Side-chain substitutions in a minibinder against bacterial cytidine deaminase

The target is a bacterial cytidine deaminase, an enzyme that converts cytidine to uridine. The site is a largely helical surface where charged side chains surround a hydrophobic patch.

Target sequence: MKKTNPAKRTSRSNKPEKRTERRKTMTDRDLAALACHAMTKAYAPYSRFQVGAALLCADGTVYTGCNIENAAYGPTVCAERVAFFSAVRDGEREFVKIAVVGGLEGKIVSFTHPCGVCRQVMREFCRDDFEILAFDGKTVRSSTLIEMLPDSFSPSDLSPSQSTKEDDPCA

Starting binder, 84 residues: NDDELEIRFLSITEDELEVDMRLNGRDYYVEAEPYDDDGAFFAYLEDDDLRVFIWLERGGRFYVYISSEDGILGFTKDDFSNLN

Modelled complex:
């Protein structure tokens, strides 16, 4: 269905054969925008620090999450885990990148990075080159999982295909 | 931030969202389509290289996020309905 509206200030792009692909391709800023929206759903009455996450799967599907705090603190669930567990529940096993954003009362003024627990969850499902994006309100910064969690305990340490000798480190 | 957004919803269907949008004095006609399972509608405005995401929620609340090389602008608006 095509709409004609000649009074609008939009003009045609001269970008040729990649126009449709560009509209559909997820950019890092797009993923950060989805994380920003997810952050608005946070339940953070104790810290007032809201976090949102947007997890991009290899098939292009995105799962989002937000932090859900608990008065006992320990049962608090971070945004990244909500996103991962939702994706894994739906059968997703291959992941490309995650954007994480956060701010006091939802105001983003600095980078927010995953905690160590969330990095270990990423290790369970993600390759070394999995990207972790942070957004500070202007700039997207990218790191890889191996950069943020080196020498980690991984599923390969428990592989049943290992022979009689194990050289893999333990946690 | 002093960024201003005015938006008027022209058509809302399962497959398409059409709006007139004025961002900081500039007018755009936006045809947005479903982006993913998160419920976002997406449009790319090539003239200014803007990537627009719109979520519509219960009670008429909606969110608009506009991504560009300059960053991400976020707007949330309450229901227009005649609540009094």
């Amino acid at each position: 269905m095509k709409k004609t509206n000649p009074a609008k200030r939009t003009s045609r792009s001269n970008k040729p054969e990649k126009r449709t692909e560009r509209r559909k391709t997820m950019t890092d800023r797009d993923l950060a925008a989805l994380a920003c929206h997810a952050m608005t759903k946070a339940y953070a009455p104790y810290s007032r620090f809201q976090v949102g996450a947007a997890l991009l799967c290899a098939d292009g599907t995105v799962y989002t999450g937000c932090n859900i705090e608990n008065a006992a603190y320990g049962p608090t669930v971070c945004a990244e885990r909500v996103a991962f567990f939702s994706a894994v529940r739906d059968g997703e096993r291959e992941f490309v990148k995650i954007a994480v954003v956060g701010g006091l009362e939802g105001k983003i003024v600095s980078f927010t990075h995953p905690c160590g627990v969330c990095r270990q969850v990423m290790r369970e499902f993600c390759r070394d080159d999995f990207e972790i994006l942070a957004f500070d309100g202007k700039t997207v910064r990218s790191s890889t999982l191996i950069e943020m969690l080196p020498d980690s305990f991984s599923p390969s340490d428990l592989s049943p295909s290992q022979s009689t000798k194990e050289d893999d480190p333990c946690a | 931030n002093d960024d201003e957004l005015e938006i008027r919803f022209l058509s809302i269907t399962e497959d398409e969202l059409e709006v007139d949008m004025r961002l900081n004095g500039r007018d755009y006609y936006v045809e947005a389509e479903p982006y993913d399972d998160d419920g976002a509608f997406f449009a790319y405005l090539e003239d200014d290289d803007l990537r627009v995401f719109i979520w519509l929620e219960r009670g008429g609340r909606f969110y608009v996020y506009i991504s560009s090389e300059d960053g991400i602008l976020g707007f949330t608006k309450d229901d227009f309905s005649n609540l009094n």

The binder meets the site with a β-sheet. Its Phe53, Trp55, Tyr63, Tyr65 and Ile72 lie along the target helix bearing Ala33, Leu34 and His37, while its Glu33, Arg51 and Glu57 pair with target Arg23, Asp30 and Lys41, respectively. All structures and binding outcomes here are computed rather than measured. Each round makes substitutions in the parent, the best binder so far.

1. Binder Glu57 hydrogen-bonds to target His37 and forms a salt bridge with target Lys41. Tighter or looser binding after p.Glu57Trp? Looser, by prediction, so the parent stays. Trp57 rests against Lys41, but both polar links disappear and the binder shifts. A neutral ring probably cannot replace a carboxylate beside these partners.

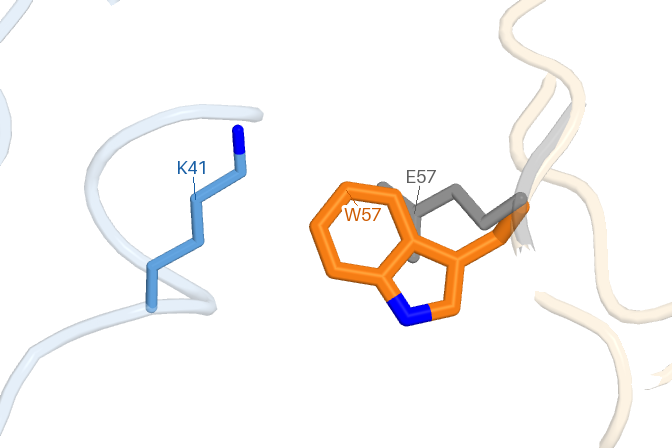
Binder p.Glu57Trp, with the old binder overlaid on the new pose, the old side chain gray, the new one orange and target Lys41 blue. The close-ups each come from a single predicted structure, whose polar contacts are dashed; some don't hold up in repeat predictions, and the text doesn't count them.

2. Binder Pro34 has no steady target contact, and Ser67 only grazes target Arg29 and Asp30. Would a variant with p.Pro34Arg and p.Ser67Ile outcompete the parent? Yes, it is predicted to, and both substitutions are carried forward. In a shifted pose, Ile67 packs against target Arg29 and Ala33, while binder Arg34 finds no lasting partner. The larger hydrophobic side chain may fill space that serine left open, though neither substitution is tested alone.

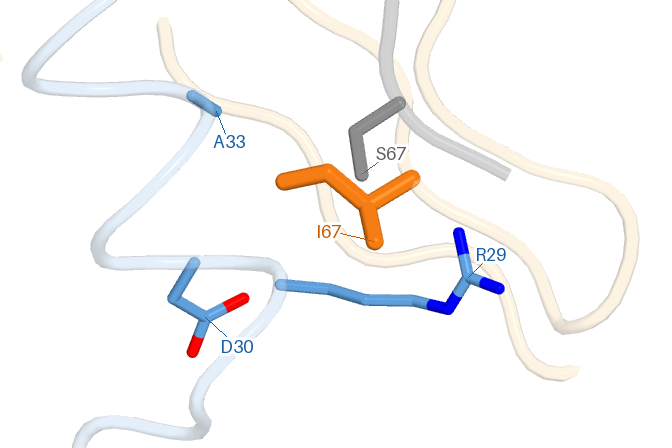
Binder p.Ser67Ile beside target Arg29, Asp30 and Ala33.

3. In this new parent, Glu33 has no steady hold on the target. Would p.Glu33Asp strengthen the binder's grip? No, predicted binding stays roughly where it was, and the parent is kept. The shorter Asp33 lies against target Arg19 and forms a salt bridge with it. Such a pair may be worth little if water competes for both charges.

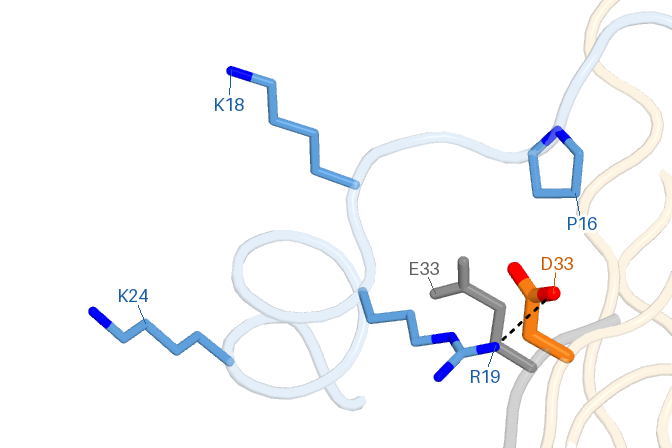
Binder p.Glu33Asp with target Pro16, Lys18, Arg19 and Lys24.

4. Binder Arg8, on the first strand, makes no consistent target contact. Tighter or looser binding after p.Arg8Asp? Neither, really, in the prediction, so arginine stays. The pose moves, but Asp8 also lacks a partner, which may be why reversing the charge matters so little.

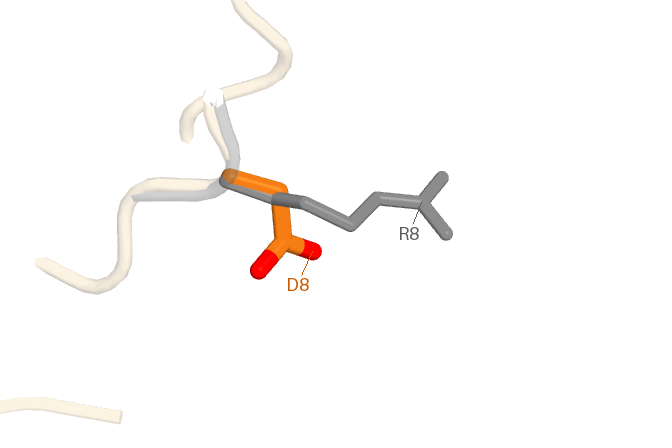
Binder p.Arg8Asp, with the old binder overlaid on the new pose and no target residue near enough to draw.

5. Binder Phe53 sits against target Asp30 and Leu34. Would the p.Phe53Trp variant outcompete the parent? Yes, the prediction favors it, and it becomes the parent. Trp53 keeps both contacts, reaches target Met26 and hydrogen-bonds to Asp30. As the binder resettles, its Ile67 trades target Ala33 for Asp30, and its Ser68 backbone gains a hydrogen bond to target Arg29. The indole probably suits this mixed surface by offering both a broader ring and an NH donor.

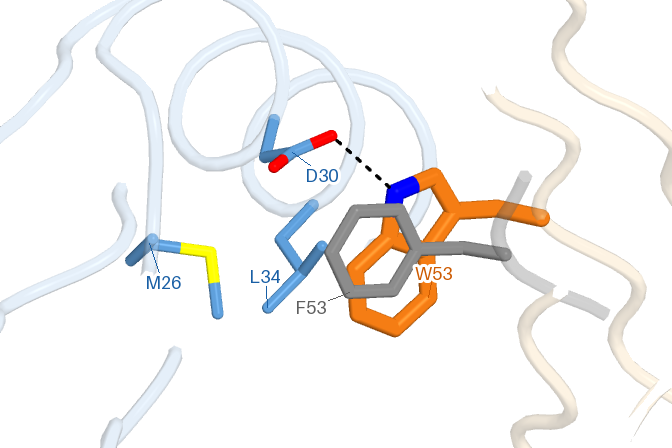
Binder p.Phe53Trp among target Met26, Asp30 and Leu34.

6. Binder Trp55 lies on target Leu34 and His37. Would p.Trp55Phe strengthen the grip? No, modelled binding is about the same, and tryptophan stays. Phe55 touches the same two residues, although the pose shifts and binder Glu57 loses its salt bridge to target Lys41. A smaller aromatic ring seems sufficient for this packing.

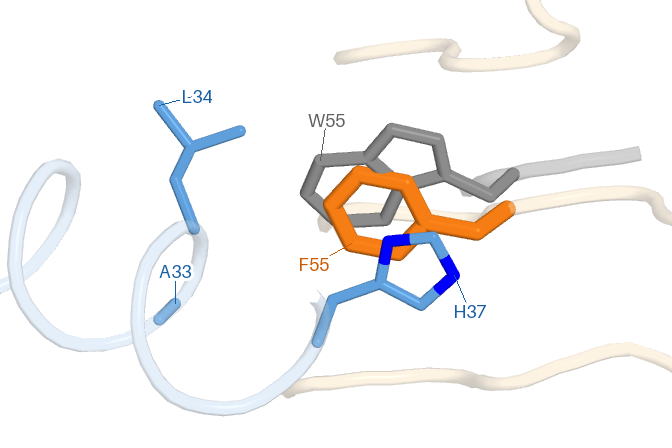
Binder p.Trp55Phe beside target Ala33, Leu34 and His37.

7. Binder Glu6 has no steady target partner, while Phe42 leans on target Arg23. Tighter or looser binding after p.Glu6Trp with p.Phe42Trp? Looser, as computed, and both are dropped. Neither tryptophan holds a target contact. In the altered pose, binder Ile72 gains target Ala33, but the binder's Ser68 and Glu69 lose their backbone hydrogen bonds to target Arg29. The bulkier ring at position 42 may fit poorly, though the two substitutions' effects cannot be separated.

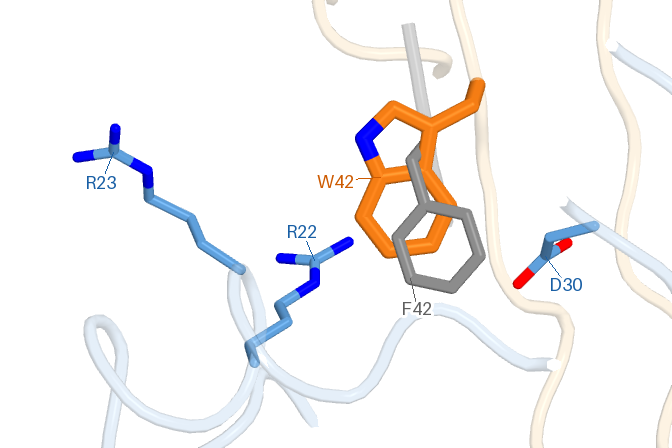
Binder p.Phe42Trp with target Arg22, Arg23 and Asp30.

8. Binder Asp70, in a loop, just brushes target Arg29 and Lys138. Would the p.Asp70Glu variant outcompete the parent? Plausibly not; they are predicted to be evenly matched, and the parent stays. Despite a shift in pose, Glu70 still only skims those residues. The extra methylene apparently does not produce a firm charge pair.

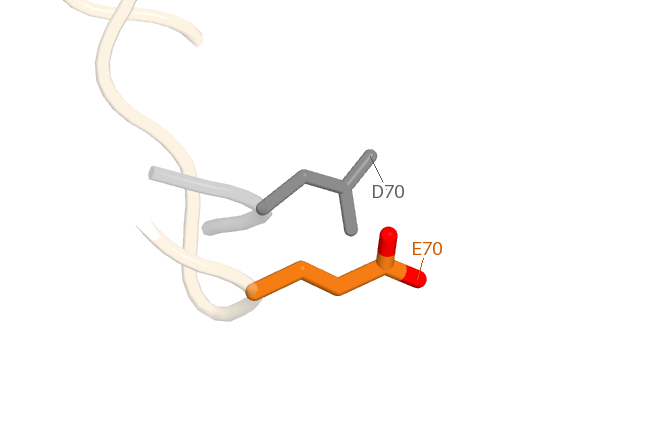
Binder p.Asp70Glu, with no target residue close enough to draw.

9. The parent's Glu33 now packs against target Arg19 and forms a salt bridge with it, and its Trp55 covers target Leu34 and His37. Would p.Glu33Asp with p.Trp55Phe strengthen the grip? No, computed binding hardly moves, and neither is kept. The binder shifts, leaving Asp33 without a steady partner, while Phe55 preserves the ring's contacts. This suggests that the Arg19 bridge is dispensable.

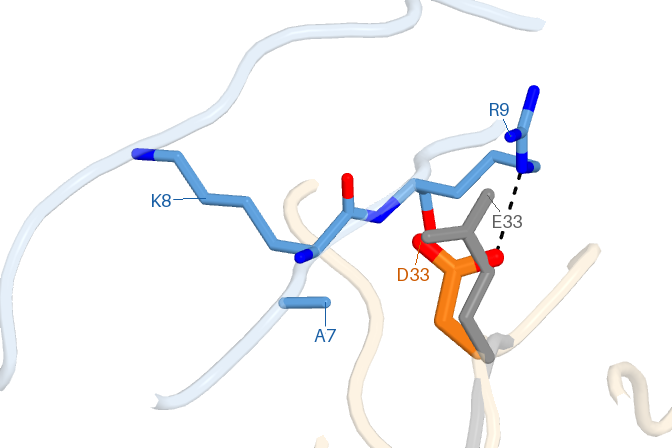
Binder p.Glu33Asp with target Ala7, Lys8 and Arg9, the old binder overlaid on the new pose.

10. Binder Trp55 rests on target Leu34 and His37, whereas Phe62 has no regular target contact. Tighter or looser binding after p.Trp55Phe with p.Phe62Asn? Neither, by prediction, so the parent stands. The pose changes, Phe55 keeps both partners and Asn62 gains none. Again, either ring appears adequate at position 55.

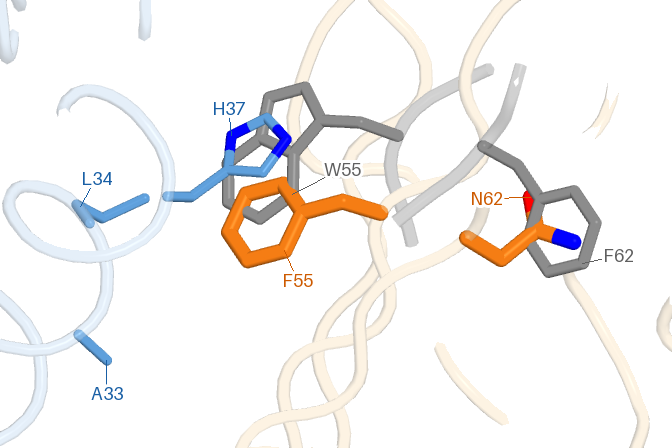
Binder p.Trp55Phe and p.Phe62Asn with target Ala33, Leu34 and His37.

11. Binder Met21, on the second strand, has no steady target contact, while Trp55 meets target Leu34 and His37. Would a variant with p.Met21Lys and p.Trp55Ser outcompete the parent? No, it is predicted to lose by a wide margin and is discarded. Its placement is too uncertain for contacts to be read. Serine may remove essential aromatic packing, lysine may disturb the binder's fold, or both may contribute.

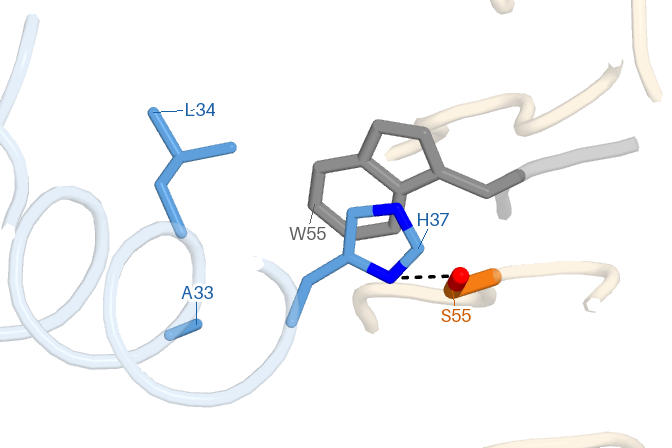
Binder p.Trp55Ser with target Ala33, Leu34 and His37.

12. Binder Glu33 lies against target Arg19 in a salt bridge, which it lacked in round 3. Would p.Glu33Asp alone strengthen this parent's grip? No, expected binding stays about level, and glutamate remains. Asp33 keeps the bridge in a shifted pose but loses the packing, so side-chain length seems to matter little here.

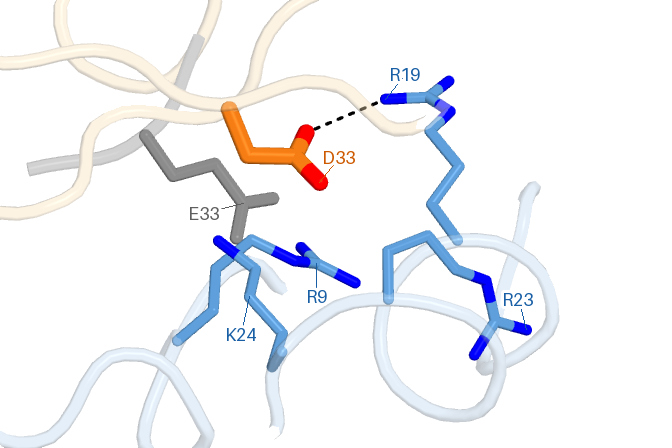
Binder p.Glu33Asp with target Arg9, Arg19, Arg23 and Lys24.

13. Binder Glu33 pairs with target Arg19, and the binder's loop residue Asp38 has no stable partner. Tighter or looser binding after p.Glu33Asp with p.Asp38Glu? Neither, really, as modelled, and the parent is retained. The binder repositions, with Asp33 packing against Arg19 and bridging to both it and target Arg23, while Glu38 stays unengaged. Extra charge pairing here apparently adds little.

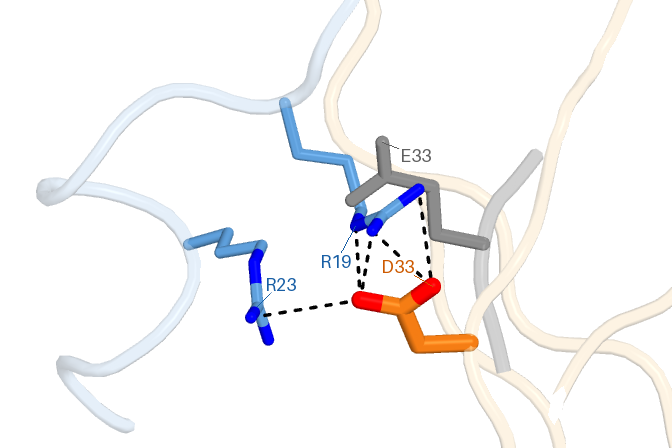
Binder p.Glu33Asp beside target Arg19 and Arg23.

14. Binder Phe9 makes no lasting target contact, and Glu33 has its bridge to target Arg19. Would a variant with p.Phe9Met and p.Glu33Asp outcompete the parent? Plausibly not; the prediction puts them level, and neither substitution is adopted. In the new pose, Met9 has no partner and Asp33 merely grazes target Thr20. Aspartate's contacts vary from round to round without changing the outcome, suggesting a loosely held edge of the interface.

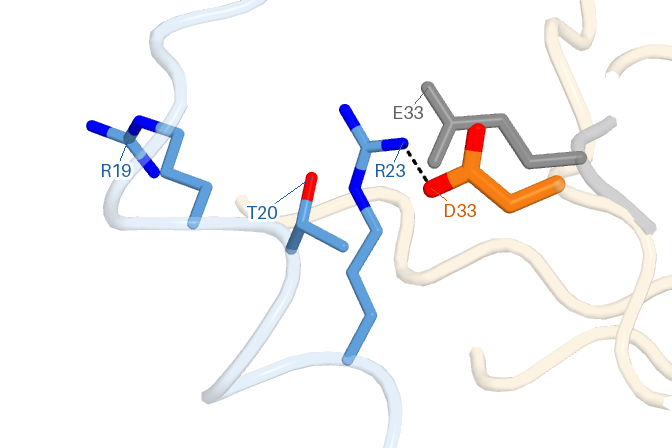
Binder p.Glu33Asp with target Arg19, Thr20 and Arg23.

15. Binder Glu57 still hydrogen-bonds to target His37 and pairs with target Lys41. Would p.Glu57Trp strengthen the current parent's grip? No, it weakens the predicted grip, and glutamate stays. As in round 1, the pose shifts and Trp57 only rests against Lys41. The same result in two backgrounds suggests that polar pairing is worth more here than bulk.

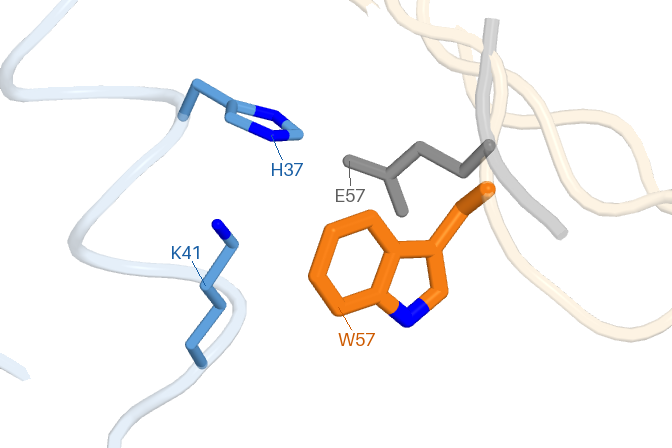
Binder p.Glu57Trp beside target His37 and Lys41.

16. Binder Gly74, on the seventh strand, has no steady target contact. Tighter or looser binding after p.Gly74Met? Neither, in the computed comparison, so glycine remains. The binder shifts, and Met74 packs against target Cys36 and Phe135. These are suitable hydrophobic partners, so the contacts do not explain the lack of gain.

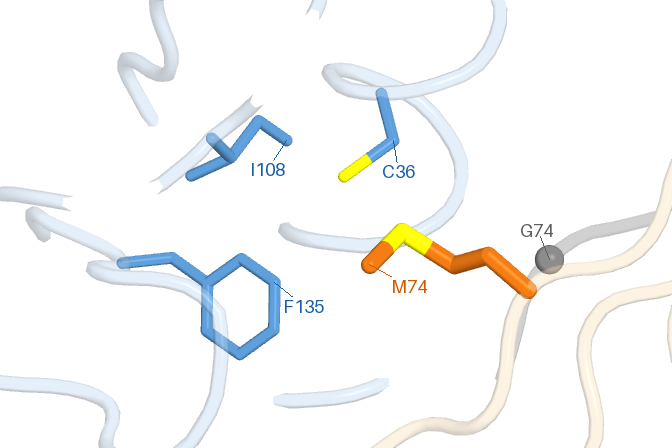
Binder p.Gly74Met with target Cys36, Ile108 and Phe135.

17. Binder Tyr28, on the third strand, does not consistently touch the target. Would the p.Tyr28Met variant outcompete the parent? Plausibly not; their predicted binding is similar, and tyrosine stays. The pose moves, but Met28 finds no partner either, so this position probably contributes little to the interface.

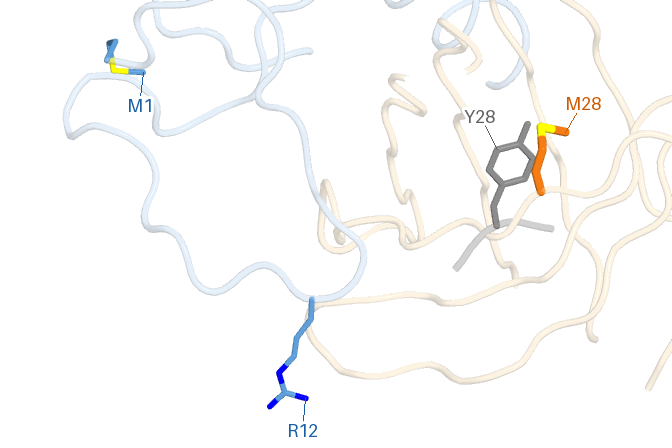
Binder p.Tyr28Met with target Met1 and Arg12.

18. Binder Glu69, in a loop, hydrogen-bonds through its backbone to target Arg29. Would p.Glu69Gln strengthen the grip? No, modelled binding stays roughly where it was, and the parent is kept. Gln69 retains the bond through a shift in pose, probably because a backbone interaction does not require the side chain's charge.

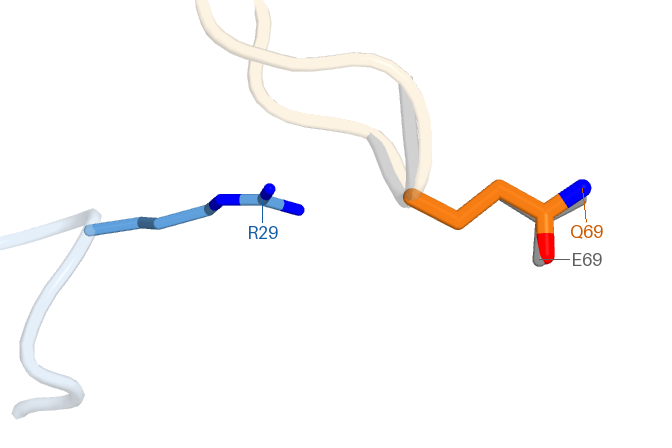
Binder p.Glu69Gln beside target Arg29, with the old binder overlaid on the new pose.

The best design overall comes from round 5 and carries p.Pro34Arg, p.Phe53Trp and p.Ser67Ile. It is predicted to bind far better than the starting binder, with a confidently modelled interface.

Final binder: NDDELEIRFLSITEDELEVDMRLNGRDYYVEAERYDDDGAFFAYLEDDDLRVWIWLERGGRFYVYIISEDGILGFTKDDFSNLN

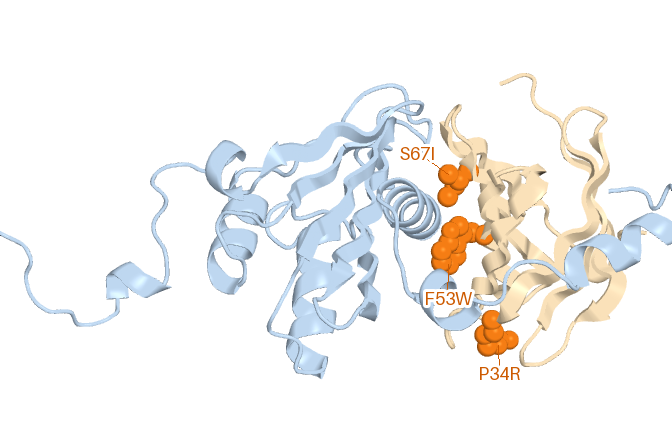
The whole final complex, with the target pale blue, the binder pale orange and side chains that differ from the start as orange spheres.

For this target, the predictions favor a sheet of aromatic and aliphatic side chains flanked by complementary charges. Binder position 53 prefers tryptophan to phenylalanine, plausibly because it covers target Met26 and Leu34 while bonding to Asp30. Position 55 accepts either ring over target Leu34 and His37. Isoleucine at 67 fits against target Arg29 and Asp30, though it shares its credit with binder Arg34, whose backbone bonds to target Arg23 in the final complex. Position 57 favors glutamate over tryptophan beside target His37 and Lys41.

The binder's Arg51 pairs with target Asp30, and its Tyr35, Tyr63, Tyr65 and Ile72 add packing, but none of these is varied. The predictions argue against tryptophan at 57, the paired tryptophans at 6 and 42, and serine at 55 combined with lysine at 21. They show no clear benefit from swapping one acid for another at 33 or 70, or from adding methionine packing at 74.